# Nanobody variants against Rpo11

The target is Rpo11, a subunit of archaeal DNA-directed RNA polymerase.

Target sequence: MELQLLDKDKDSIRIQLLDADMTLVQPIINELIKDEGVDEVRHITGHPELDLPVLSIKVNNGKPQTALKRAAKTLSNEYKEALENLK

Starting nanobody, numbered sequentially along the chain: QGQLVESGGGLVQPGGSLRLSCADAGDPLNVIAMAWYRQAPGKERELVARIIGGGEIKYADFVKGRFTISRDNAKSTLYLQMNSLKPEDTAMYYCARRDLSGGGLLKTYWGQGTRVTVSA

This is the structural model for those sequences.
């Protein structure tokens, strides 16, 4: 899966998802939904023949790319904890 | 917007109390959380307290037990009881509703805000 920046403002970012698999993207979306600094999350698949999927994030605090990094880090920690519990 | 209406702000002395209300006329079907945020002049908006659909509550560290968030589902009203107010609490207070619709679309709706001023 590759990410391509489409648009970036002070409080929002739009990223195109190349070769995206929803099983890889959905956990990140779920973490963003829980984040109190994130105001909007929109995953736009569009027309399958005309559009590539887009992830749109708007924040009320800080930078939108920081919110995305925070979501990814939270998931990485959850995997680390799960592995430790499997022993 | 006619969905969220805050009230209860005002001028109060340090140590005083205020109760903020937020009437939510919107459809409750998609609501996953409601919250109070505040913004002081020149500062970024920050979470004060939030409550999710299952009743779990989170407070910002600066609240330190002074504020209580609650929701009356029958009246569709969110409250913030603010006690032991300090000059640092002076800000515009906003009610927020977080909606999650099908397909994972998160949208936050904001009220117009109510001003809280704490001064001697």

Every structure and every change in binding here is a prediction rather than a measurement.

## 1. I32Y

In the nanobody's CDR1, I32 only grazes I33 on a target helix. What happens if it becomes tyrosine?

The mutation is predicted to boost binding. Y32 rests against target I33, probably because its ring reaches a hydrophobic surface that isoleucine hardly covers. This candidate becomes the parent, the design on which further mutations are made.

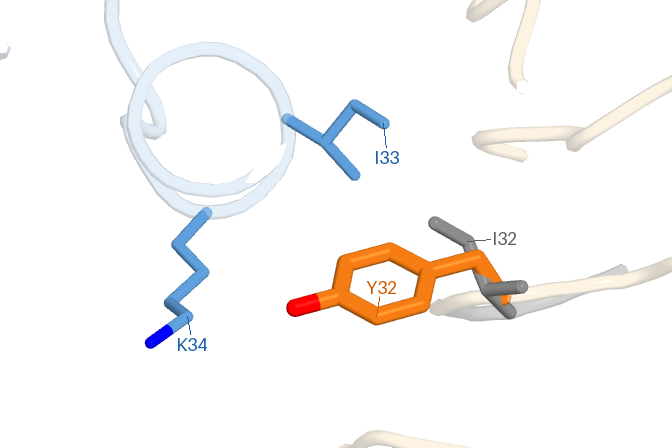
I32Y, with the old side chain in gray, the new one in orange, and target I33 and K34 in blue. Dashes in these pictures mark polar contacts in a single prediction; the description keeps to bonds found in a majority of the models.

## 2. G104T and L105W

In CDR3, G104 brushes target I29, I33 and V41, while L105 lies against target R42. How do threonine and tryptophan fare here?

The modelled interaction gets stronger. T104 forms a backbone-to-backbone hydrogen bond with target H43, W105 keeps the R42 contact, and the backbone of binder G103 gains a bond to target Q26. Threonine may steady an extended backbone while tryptophan offers arginine a broad aromatic face, though their contributions cannot be separated. Both join Y32 in the parent.

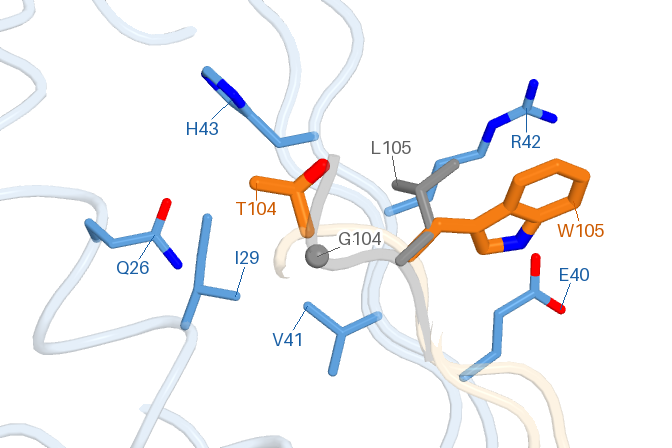
G104T and L105W beside target Q26, R42 and H43.

## 3. L106R

CDR3's L106 nestles against target I33 and V41 and pairs its backbone with that of V41. Can arginine do this job?

This candidate is far less likely to bind, by the model, and the parent keeps leucine. No reliable bound arrangement emerges, plausibly because burying a charge between hydrophobic side chains is costly.

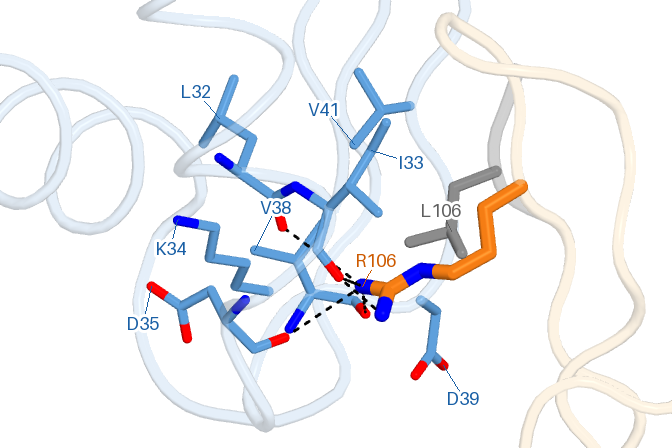
L106R among target I33, V38 and V41.

## 4. R98M

R98, also in CDR3, hydrogen-bonds to the target backbone at I33, D35 and V38. What does methionine, another long side chain, do in its place?

It is predicted to diminish binding sharply, so R98 stays. The model cannot place this binder with confidence. Arginine can donate hydrogen bonds to several carbonyls where the target helix ends, and methionine's inability to do so is the likely problem.

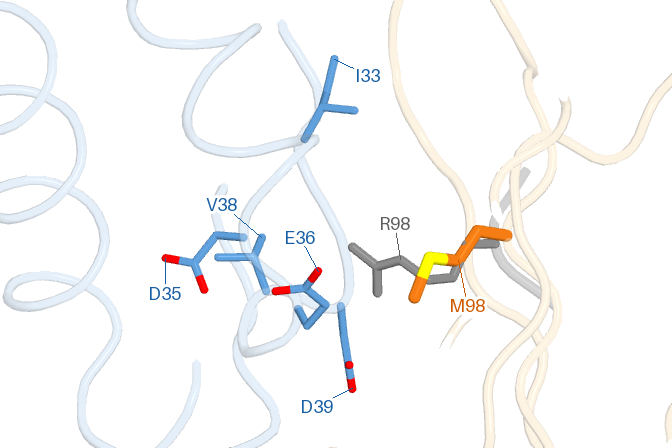
R98M laid onto the parent's pose, near target I33, D35 and V38.

## 5. Y32S

The parent's Y32 leans on target I33. What if serine supplies a hydroxyl without the ring?

The candidate comes out far behind in the prediction and is set aside. S32 has no lasting contact with the target, although binder L106 picks up one with target D39. Taken together, serine, isoleucine and tyrosine suggest that this position needs enough bulk to reach I33.

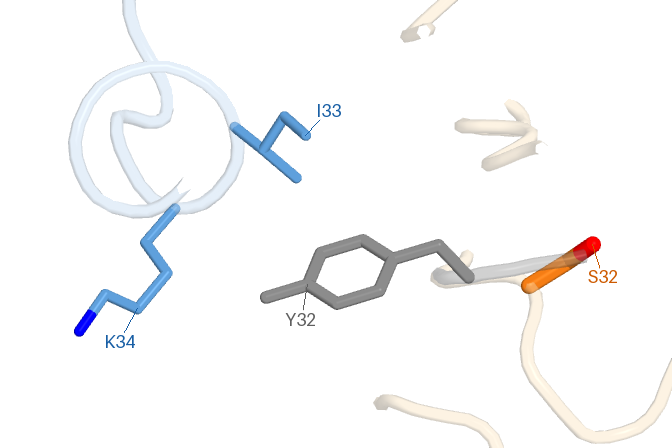
Y32S beside target I33 and K34.

## 6. R98P

Binder R98 ties CDR3 to the backbone of target I33, D35 and V38. How does a rigid proline compare?

The modelled interaction gets much weaker, with no dependable structure, and the parent stands. Proline has no hydrogen bond donor for those carbonyls and may also distort the base of the loop.

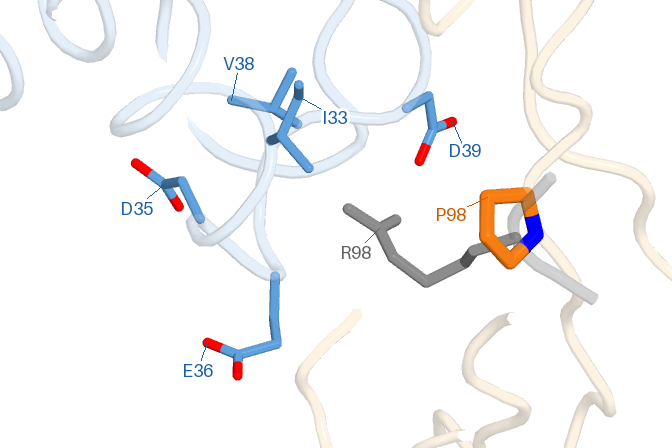
R98P overlaid on the parent's pose, with target I33, D35 and V38.

## 7. K58P and L106I

CDR2's K58 touches target E36 and forms a salt bridge with it, while binder L106 sits against target I33 and V41. What follows when they become proline and isoleucine?

The pair is expected to hurt binding greatly and is dropped. I106 retains leucine's contacts, but P58 loses hold of E36. In the framework, Y37 loses its bond to the E36 backbone, and E44 lets go of target N61 and G62. The missing salt bridge may loosen this side of the interface, but isoleucine could share the blame.

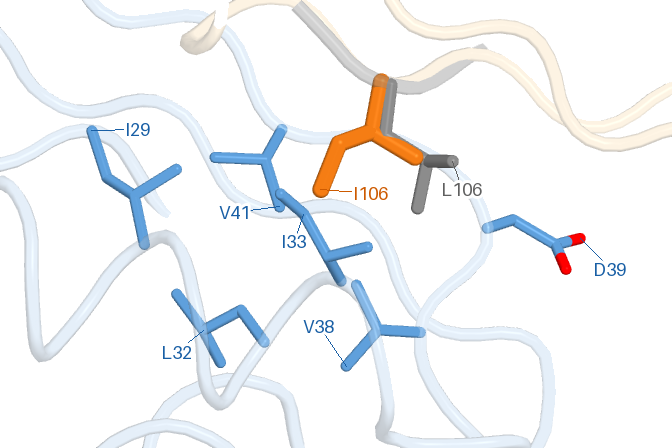
L106I among target I33, V38 and V41.

## 8. W105K and L106I

Binder W105 covers target R42, and its neighbor L106 meets target I33 and V41. Where do lysine and isoleucine leave the design?

It falls far behind the parent in the prediction. K105 still touches R42, bringing like charges together. I106 keeps leucine's contacts and adds target E40, but binder T104 loses its bond to target H43. Repulsion, the altered branching at 106, or both may unsettle the loop. Neither mutation is kept.

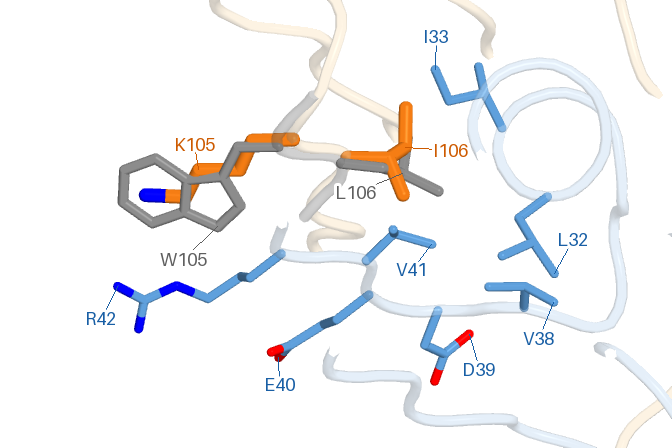
W105K and L106I near target I33, E40, V41 and R42.

## 9. E56D

E56 in CDR2 makes no consistent contact with the target. What does shortening it to aspartate do?

Predicted binding is essentially unchanged, and the parent keeps E56. D56 finds no steady partner either, so the swap probably just preserves a charge outside the interface.

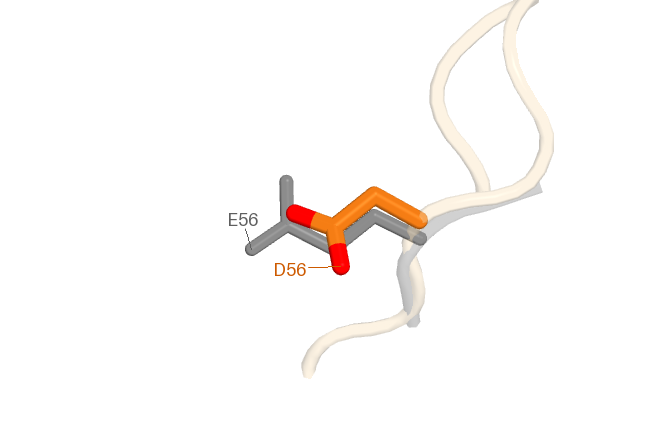
E56D, with no target residue close enough to draw.

## 10. R98Y and L106M

Binder R98 bonds to the backbone of target I33, D35 and V38, and binder L106 contacts target I33 and V41. Can tyrosine and methionine take over?

Together they are predicted to diminish binding severely, and neither is adopted. The geometry is too uncertain to read contacts from. Tyrosine's lone hydroxyl is unlikely to reproduce arginine's network, while methionine's share is unknown.

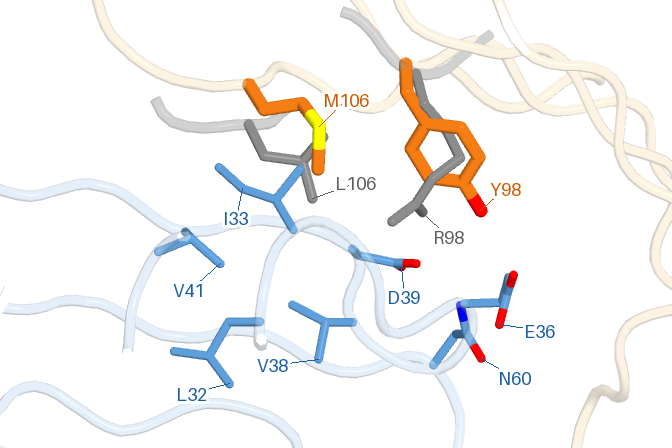
R98Y and L106M placed on the parent's pose, near target I33, V38 and V41.

## 11. G103M and L106M

Binder G103 bonds through its backbone to target Q26, while L106 presses on target I33 and V41. Suppose both become methionine: which way does the prediction move?

The modelled interaction gets weaker, so the parent remains. Both backbone bonds survive, but the M106 side chain trades V41 for target V38, D39 and E40 while keeping I33. Target E40 gains a hydrogen bond from binder W105 and loses its salt bridge with binder K107. The longer side chain at 106 may drive this rearrangement, though losing glycine's flexibility could also matter.

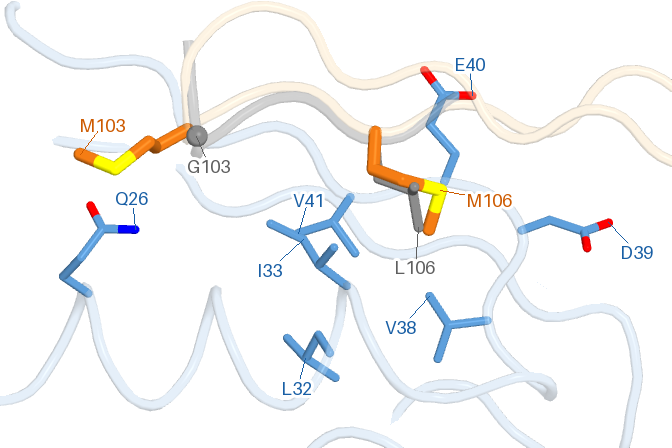
G103M and L106M with target Q26, I33, E40 and V41.

## 12. T104G and W105I

Binder T104 pairs with the backbone of target H43, and W105 rests on target R42. What comes of restoring glycine and placing isoleucine beside it?

By the model, this candidate is less likely to bind, and it is not retained. G104 only skims target I29 and V41, I105 scarcely reaches V41 and R42, and binder G103 loses its bond to target Q26. This supports the idea that threonine and tryptophan, as a pair, hold the loop against the target strand.

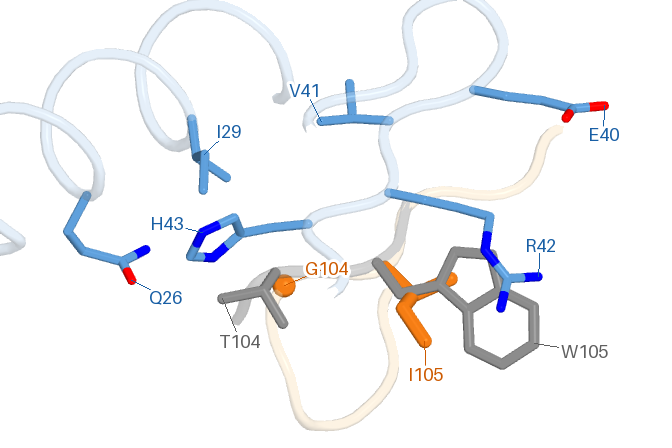
T104G and W105I beside target Q26, R42 and H43.

## 13. G103Q and L106F

The backbone of binder G103 meets target Q26, and L106 fits against target I33 and V41. How are glutamine and phenylalanine received?

They are expected to hurt binding badly, leaving the parent in place. The model settles on no trustworthy complex. The ring may be too bulky for leucine's spot, but glutamine's effect is not isolated.

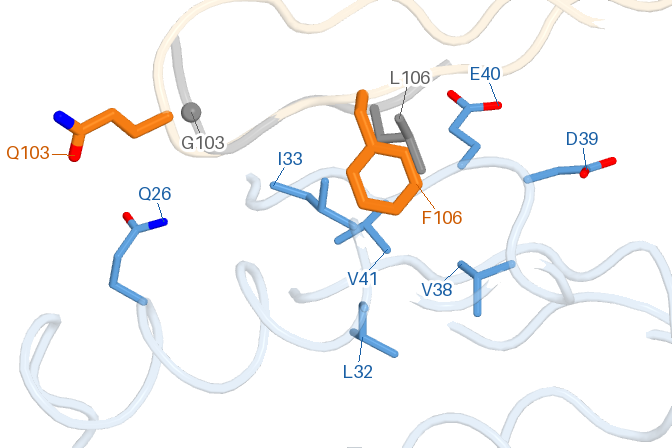
G103Q and L106F near target Q26, I33 and V41.

## 14. L106I and K107I

Binder L106 touches target I33 and V41, while K107 forms a salt bridge with target E40. What if both are isoleucine?

The candidate comes out far behind in the prediction and is discarded. Its placement is unresolved, but isoleucine cannot form a salt bridge, and that loss may compound a poorer fit at 106.

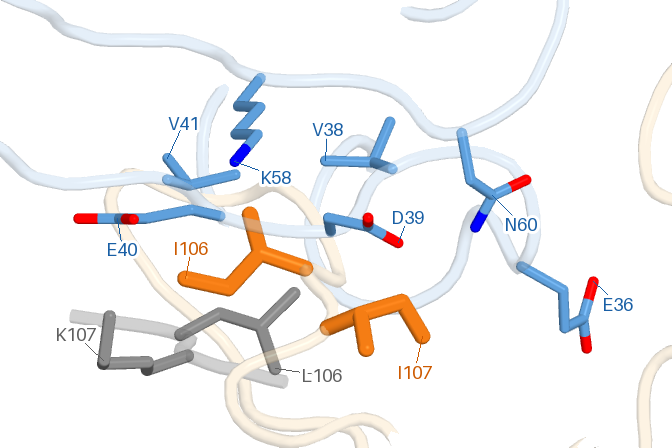
L106I and K107I laid onto the parent's pose, with target D39, E40 and V41.

## 15. L106V

Valine is hydrophobic, like the binder's L106. How does it serve against target I33 and V41 when nothing else changes?

The modelled interaction becomes much weaker, so leucine stays. V106 keeps the I33 contact and the backbone bond but no longer packs against V41. Binder Y37 also loses its packing with target E36, while binder R98 gains a bond to the backbone of target L32. Valine seems too short to span the hydrophobic patch.

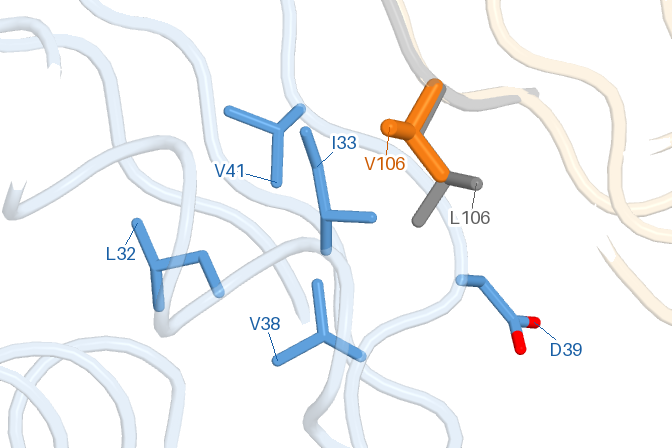
L106V among target L32, I33 and V41.

## 16. K58R and K107Y

Binder K58 and K107 form salt bridges with target E36 and E40, respectively. What do arginine and tyrosine bring?

The model finds this candidate far less likely to bind, and both lysines remain. With no credible structure, the cause is uncertain: tyrosine removes a charge, while arginine keeps one but may fit differently.

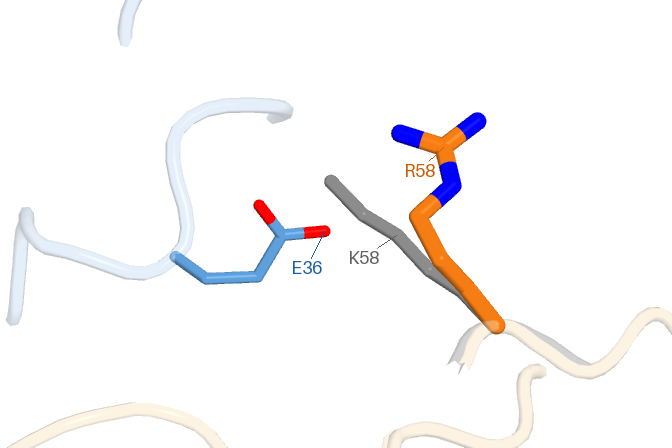
K58R overlaid on the parent's pose, beside target E36.

## 17. L106H

Can histidine's compact ring stand in for binder L106 against target I33 and V41?

It is predicted to diminish binding greatly, and the parent is unchanged. No clear binding mode appears, perhaps because a flat, polar ring suits this aliphatic surface poorly.

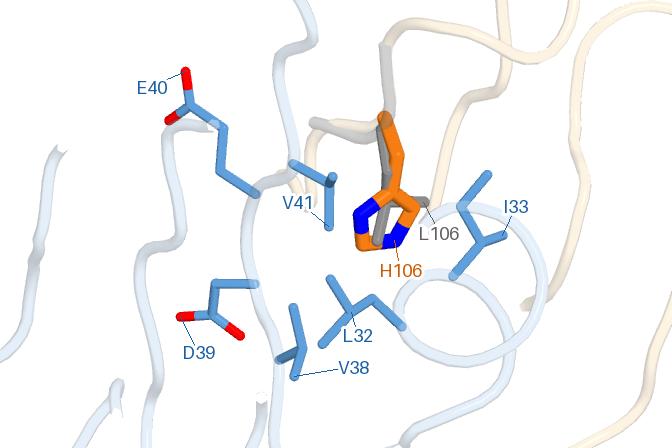
L106H near target I33, V38 and V41.

## 18. K58H and R98L

Binder K58 pairs with target E36, and binder R98 bonds to the backbone of target I33, D35 and V38. What results from histidine and leucine?

The combination is expected to hurt binding severely and is not carried forward. Its contacts cannot be assigned reliably. Histidine is mostly uncharged at neutral pH and leucine's side chain cannot hydrogen-bond, so both polar anchors are probably compromised.

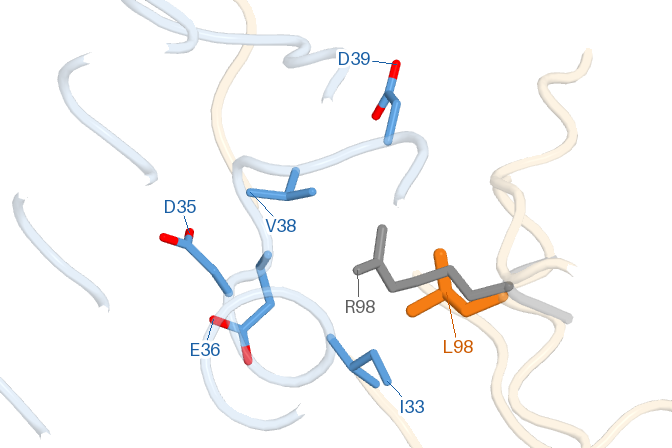
R98L placed on the parent's pose, near target I33, D35 and V38.

## What the predictions favor

The best design overall carries I32Y, G104T and L105W, and comes out far ahead of the start in the prediction, with a confidently modelled interface.

Final sequence: QGQLVESGGGLVQPGGSLRLSCADAGDPLNVYAMAWYRQAPGKERELVARIIGGGEIKYADFVKGRFTISRDNAKSTLYLQMNSLKPEDTAMYYCARRDLSGGTWLKTYWGQGTRVTVSA

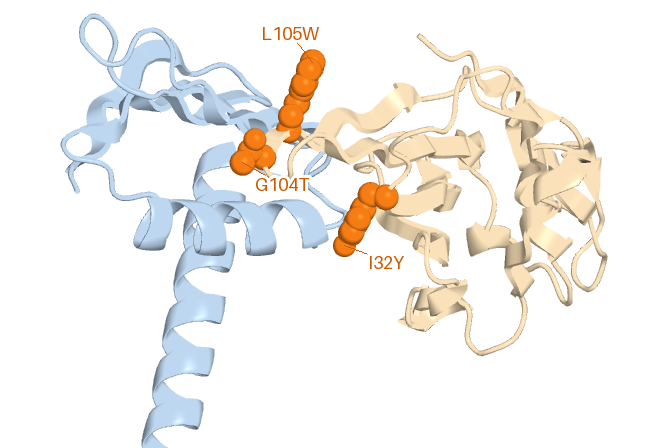
The final complex, with the target in pale blue, the binder in pale orange, and the side chains from I32Y, G104T and L105W as orange spheres.

The predictions favor a CDR3 that runs along the target's strand, with binder T104, L106 and T108 pairing backbone to backbone with target H43, V41 and D39. Binder position 106 prefers leucine, which spans target I33 and V41. Shorter, polar or charged replacements fare poorly alone, and isoleucine, methionine and phenylalanine fall behind in every combination tried. Binder position 98 prefers arginine, which bonds to the target backbone at the end of the helix.

Around these anchors, the model favors aromatic bulk at binder 32 against target I33, and the T104 and W105 pair beside target H43 and R42. Positive side chains meet the target's acids: binder R50 and K58 at E36, and binder K107 at E40. Framework residues Y37, E44, R45, L47 and W110 extend the interface, though none is varied here.

For predicted binding, the changes to avoid are reshaping binder L106, replacing R98, shrinking Y32 and, on the less direct evidence of paired mutations, removing the salt bridges or setting a positive charge beside target R42.